Interviewer: The target is a GIY-YIG nuclease family protein from Bacteroidota, possibly a single domain of it: MYFAYVIQCINFPDYFYKGHCENLEVRLKQHNSLKTKSNKHYAPFRIVYFEPFDTRDQAILKEKYWKTGAGRRYLQKILITVP

The starting nanobody, numbered sequentially along its chain, is: QVQLVESGGGLVQAGGSLRLSCAASGRTVSDYNMGWFRQAQGKEREFVATISARGGRTYYTNSVKGRFTISRDDATNTVYLQMNSLKPEDTAIYYCAAAEGDGFGGPLSADEYDYWGQGTQVTVSS

Designer: Every structure and binding outcome here comes from computation, not experimental measurement.

Interviewer: What happens with Asp102 to Ile and Leu108 to Pro, in the binder's CDR3 loop?

Designer: Predicted binding is greatly reduced. In the starting design, Asp102 rests against the target's Arg73 and Leu108 against its Arg72, both in a helix. The mutant has no reliable placement, so its contacts are unknown. Removing an acid beside arginines could be costly, as could stiffening the loop with proline. The starting design remains the current lead.

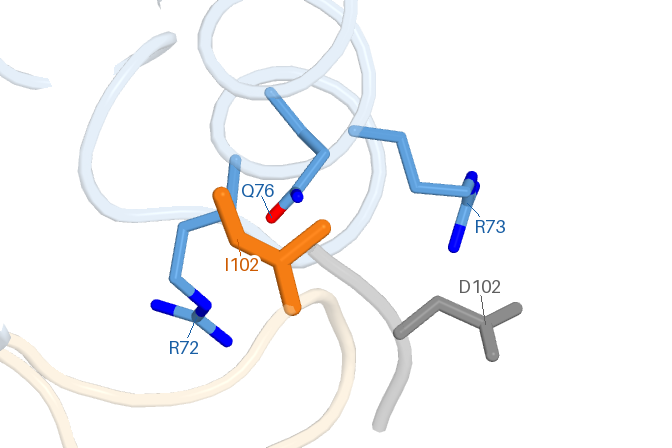
Asp102 to Ile, overlaid on the earlier pose near target Arg72, Arg73 and Gln76, with the old side chain gray, the new one orange and target residues blue. Dashes in these pictures mark polar contacts in a single prediction; the discussion ignores those that don't recur across predictions.

Interviewer: And Glu100 to Pro with Glu112 to Asp, also in CDR3?

Designer: The calculation strongly disfavors them. Glu100 makes a backbone hydrogen bond to the target's Arg72, while Glu112 forms salt bridges with target Lys18 and Arg72 and lies against Lys67. No dependable pose emerges for the mutant. Aspartate keeps the charge but may be too short to reach those partners, and proline may distort the backbone.

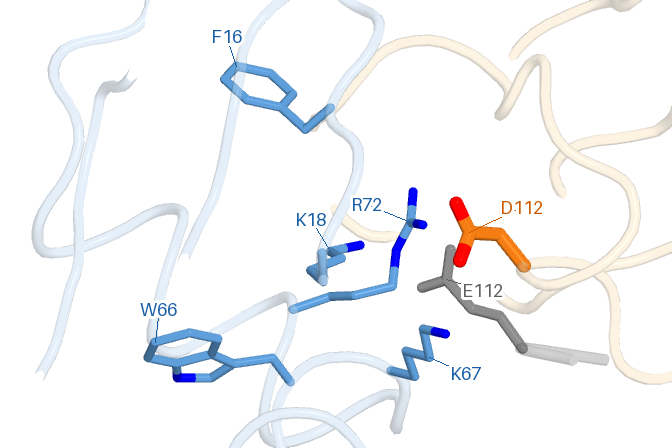
Glu112 to Asp, with target Lys18, Lys67 and Arg72.

Interviewer: How do Gly101 to Pro and Asp102 to Lys fare?

Designer: Predicted binding is reduced, and the model cannot place the mutant with confidence. Gly101 only grazes the target's Gly69 and Arg73, so it has little contact to lose, but proline restricts how the loop bends. Lysine at 102 also brings positive charge toward that arginine. Either could be responsible.

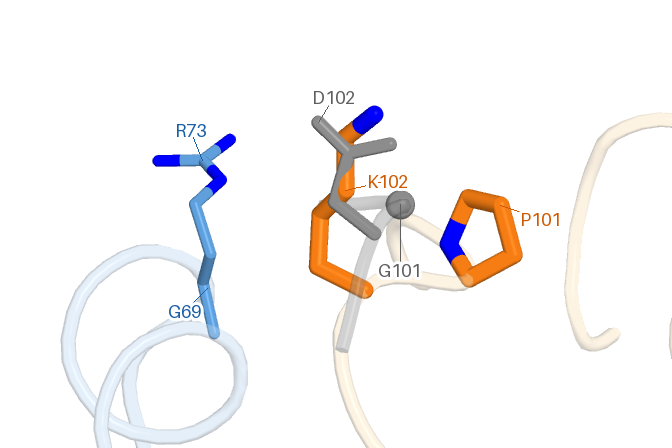
Gly101 to Pro and Asp102 to Lys, with target Gly69 and Arg73.

Interviewer: What about Pro107 to Val with Glu112 to Gly?

Designer: This pair is heavily disfavored in the prediction. The binder's Pro107 sits against Phe12 in a target loop. Valine is also nonpolar but lacks the ring that constrains the backbone, and glycine at 112 removes the side chain that bridges to target Lys18 and Arg72. With the pose uncertain, I can only infer that these losses matter.

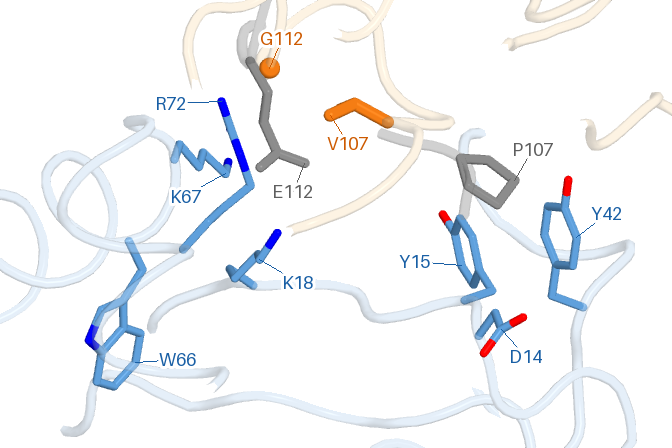
Pro107 to Val and Glu112 to Gly, overlaid on the earlier pose near target Tyr15, Lys18, Lys67 and Arg72.

Interviewer: Suppose CDR3 takes Gly103 to Asp and Gly106 to His?

Designer: Predicted binding drops sharply, leaving no trustworthy pose. Gly103 lightly brushes the target's Arg72, Arg73 and Gln76, and Gly106 its Asp14. Such faint contacts don't explain the drop. Glycine permits backbone angles that other residues resist, so the loop's shape may be involved.

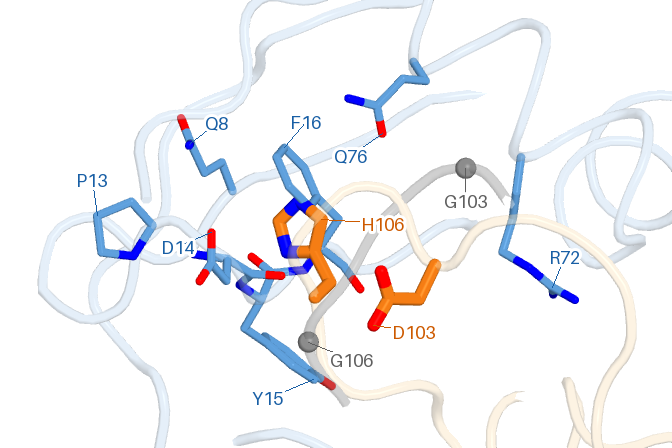
Gly103 to Asp and Gly106 to His, overlaid on the earlier pose near target Asp14, Arg72 and Gln76.

Interviewer: What do Gly103 to Ser and Leu108 to Tyr do?

Designer: The calculation disfavors them. Ser103 only skims the target's Arg72. Where Leu108 leans on that arginine, Tyr108 instead meets target Tyr15 and hydrogen-bonds to the backbone of Asp14. The binder shifts, gaining backbone hydrogen bonds from its Tyr60, Asp102 and Gly105 to target Tyr42, Arg72 and Lys18, respectively, but Pro107 leaves target Phe12. The added bonds apparently don't compensate for the altered fit.

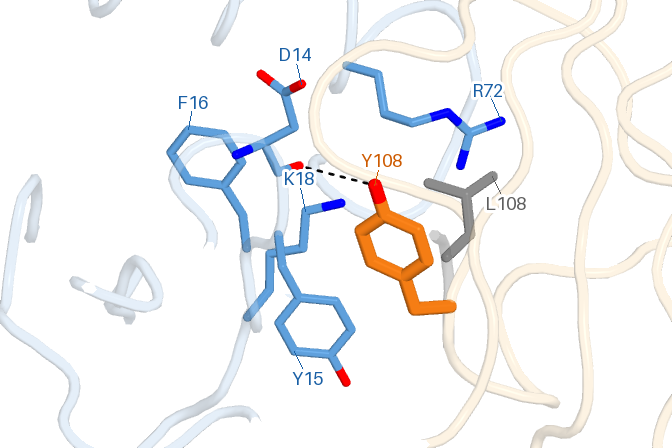
Leu108 to Tyr, with target Asp14, Tyr15 and Arg72.

Interviewer: And Asp102 to Lys together with Phe104 to Pro?

Designer: Predicted binding is reduced, with no settled placement. The binder's Phe104 nestles against the target's strand residue Phe16 and helix residues Leu75, Gln76 and Leu79, and makes a backbone hydrogen bond to Gln76. That largely hydrophobic patch suits an aromatic ring, and proline would probably cover less of it. The charge reversal at 102 may contribute too.

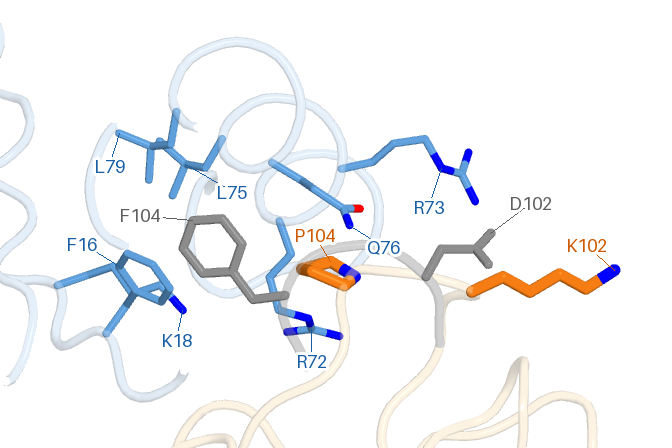
Asp102 to Lys and Phe104 to Pro, with target Phe16, Arg73, Leu75, Gln76 and Leu79.

Interviewer: How does Gly103 to Gln go with Glu112 to Trp?

Designer: Predicted binding suffers a large reduction. Tryptophan puts a bulky, neutral ring where glutamate pairs with the target's Lys18 and Arg72, so those salt bridges cannot survive. The mutant's position is too uncertain to show where that ring goes, or what glutamine does in place of the glycine.

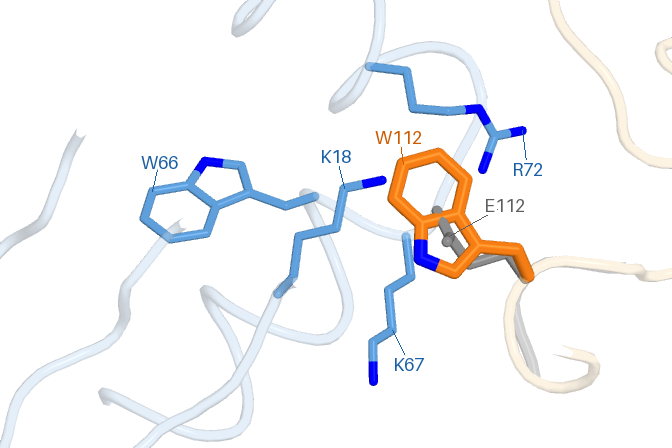
Glu112 to Trp, overlaid on the earlier pose near target Lys18, Trp66, Lys67 and Arg72.

Interviewer: What about Gly103 to Leu with Phe104 to Pro?

Designer: The prediction disfavors this mutant and offers no firm pose. Again the binder gives up the ring that covers target Phe16, Leu75 and Leu79. Both mutants with proline at 104 fall behind, which suggests the ring is useful, although each carries another substitution.

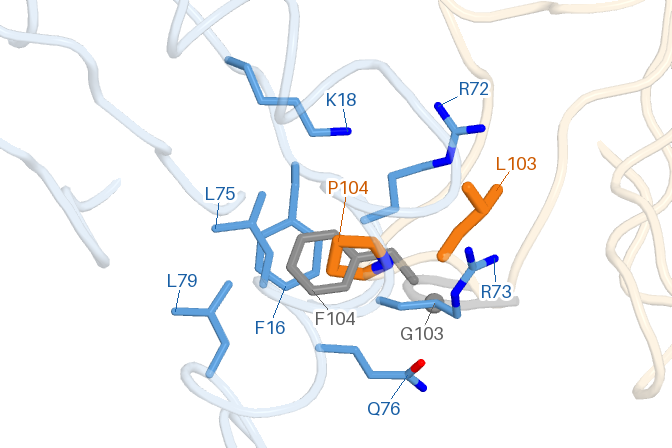
Gly103 to Leu and Phe104 to Pro, with target Phe16, Leu75, Gln76 and Leu79.

Interviewer: What comes of Tyr59 to His in CDR2, with Gly101 to Leu?

Designer: Predicted binding is essentially unchanged, so the starting design stays the current lead. Tyr59 touches the target's Phe12 and Asp14 and hydrogen-bonds to the latter. The smaller histidine keeps only the Phe12 contact. Meanwhile, Leu101 gains a backbone hydrogen bond to target Arg73. The loss and gain may cancel, or both may be minor.

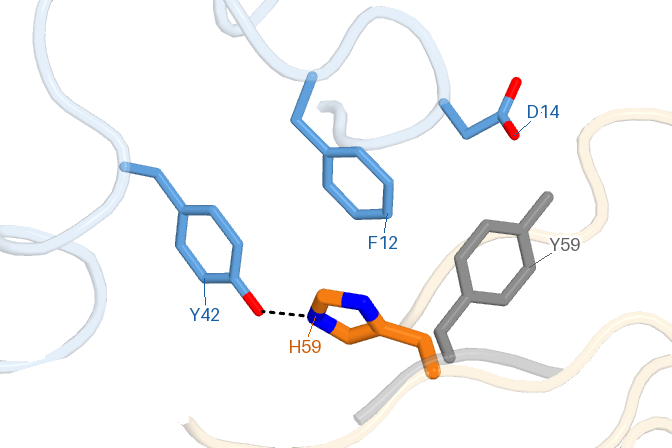
Tyr59 to His, with target Phe12, Asp14 and Tyr42.

Interviewer: And Arg57 to Lys in CDR2, with Glu112 to Asn?

Designer: They are strongly disfavored by the calculation, and the pose becomes unreliable. Arg57 forms a salt bridge with the target's Asp14, which lysine could in principle preserve. Asparagine is both shorter than glutamate and uncharged, so I suspect the lost bridges to target Lys18 and Arg72, though this pair cannot establish that.

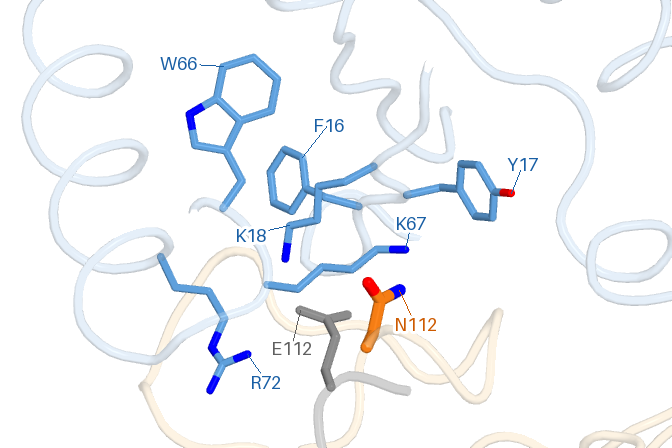
Glu112 to Asn, with target Lys18, Lys67 and Arg72.

Interviewer: How about Gly101 to Met and Gly103 to Tyr?

Designer: Predicted binding stays about level, and neither is kept. Met101 makes a backbone hydrogen bond to the target's Arg73. Tyr103 settles against target Gln76, with a backbone hydrogen bond as well, while the binder's Tyr59 stops packing against target Asp14. Both glycine positions can evidently hold large side chains, so size alone doesn't explain the earlier setbacks there.

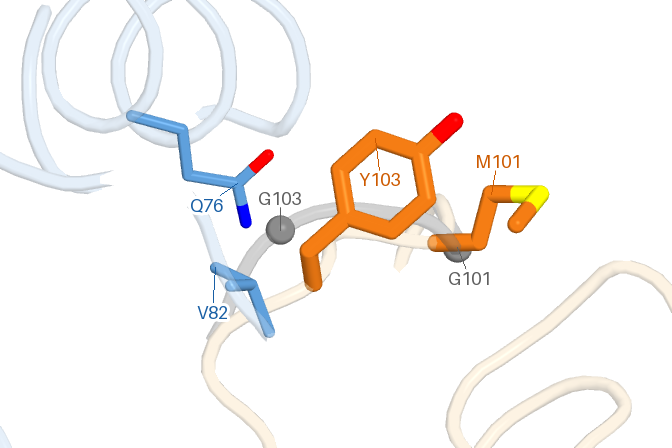
Gly101 to Met and Gly103 to Tyr, with the old binder overlaid on the new pose near target Gln76 and Val82.

Interviewer: What happens with Arg57 to His and, in CDR3, Ser109 to Asp?

Designer: Predicted binding is improved, and this mutant becomes the current lead. His57 has no lasting contact, so the salt bridge to target Asp14 is gone. Ser109 hardly reaches the target's strand residues Tyr15 and Tyr17, whereas Asp109 lies against both and hydrogen-bonds to Tyr15. The binder's Phe104 also picks up target Arg72. A carboxylate is a good acceptor for a tyrosine hydroxyl, making Asp109 the plausible contributor, but the substitutions are not tested separately.

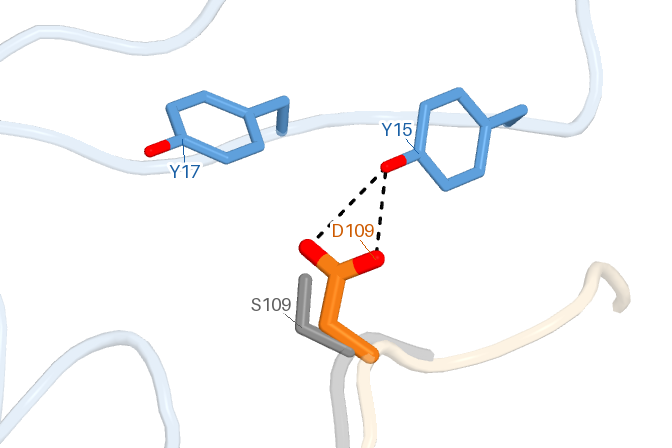
Ser109 to Asp, with target Tyr15 and Tyr17.

Interviewer: On that background, what about Val29 to Ile in CDR1 and Gly55 to Arg in CDR2?

Designer: The calculation favors them, and both join the current lead. Neither position touches the target consistently, before or after, so their own contacts don't explain the gain. Elsewhere, the binder's Glu100 acquires a salt bridge with target Arg73, perhaps through an indirect adjustment of the loops.

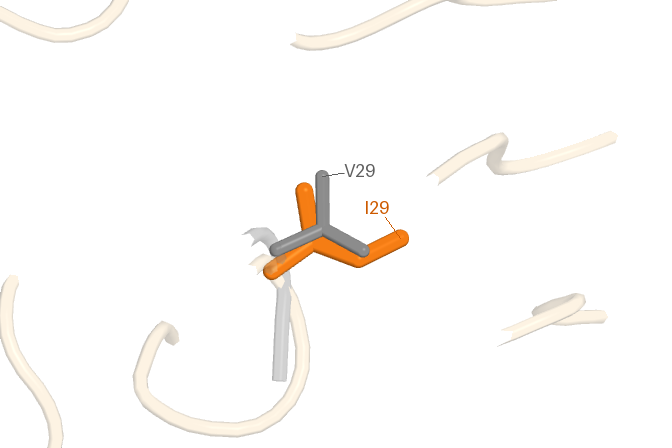
Val29 to Ile, with no target residue near enough to draw.

Interviewer: And Asp102 to Lys with Glu112 to Gly?

Designer: Predicted binding falls far below that of the current lead, where Asp102 now lies against the target's Arg72 and forms a salt bridge with it. The mutant reverses that charge and removes the Glu112 bridges to target Lys18 and Arg72. No convincing pose results, plausibly because this basic surface loses its acidic partners.

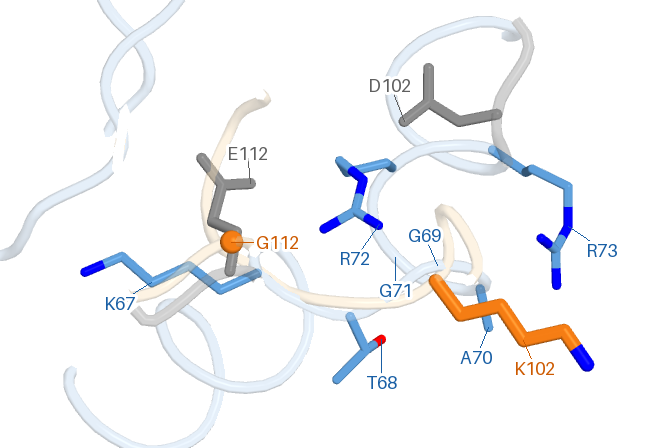
Asp102 to Lys and Glu112 to Gly, overlaid on the earlier pose near target Lys67, Arg72 and Arg73.

Interviewer: What do Gly103 to His and Leu108 to Ile give?

Designer: A large reduction in predicted binding. His103 turns a glancing contact with target Gln76 into packing and a backbone hydrogen bond, while Ile108 meets target Tyr15 instead of Arg72. The pose shifts: the binder's Gly105 and Glu112 gain backbone hydrogen bonds to target Asp14 and Arg72, respectively, and Asp109 bridges to target Lys67. However, Asp109 loses its hold on Tyr15, and Pro107 leaves Phe12. This echoes the Tyr108 mutant, hinting that leucine helps seat the loop, though position 103 changes in both.

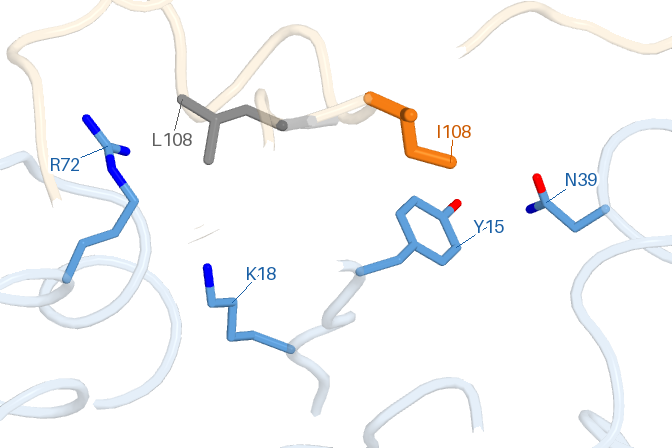
Leu108 to Ile, with target Tyr15, Lys18 and Arg72.

Interviewer: Which design comes out best overall?

Designer: The one carrying Val29 to Ile, Gly55 to Arg, Arg57 to His and Ser109 to Asp. Its predicted binding is greatly improved over the start, with moderate confidence in the interface. Its sequence is: QVQLVESGGGLVQAGGSLRLSCAASGRTISDYNMGWFRQAQGKEREFVATISARRGHTYYTNSVKGRFTISRDDATNTVYLQMNSLKPEDTAIYYCAAAEGDGFGGPLDADEYDYWGQGTQVTVSS

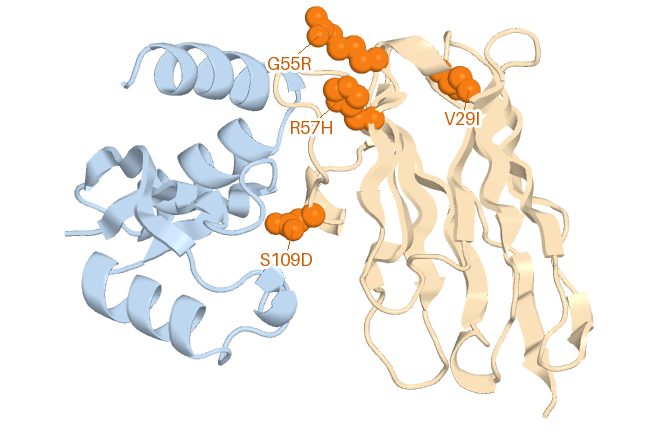
The whole final complex, with the target pale blue, the binder pale orange and side chains that differ from the start as orange spheres.

Interviewer: So what does this target want from a binder?

Designer: The predictions favor an acidic CDR3 against the target's basic residues: Glu100 for Arg73, Asp102 for Arg72, Glu112 for Lys18 and Arg72, and Asp111 for Lys67, despite the like charge of target Glu63 nearby. They also favor an aromatic Phe104 on the target's Phe16, Leu75 and Leu79 patch, nonpolar Pro107 and Leu108 against target Phe12 and Arg72, and an acceptor such as Asp109 for target Tyr15. In CDR2, Tyr59 meets target Phe12 and Asp14, but histidine appears tolerated there, and the Arg57 salt bridge is dispensable.

The calculation argues against replacing Glu112, even with aspartate, putting lysine at 102, adding prolines to CDR3, or swapping Leu108. New hydrogen bonds are not favored when they accompany a shift that takes Pro107 off the target's Phe12. Because every substitution comes paired with another, these single-position preferences remain inferences.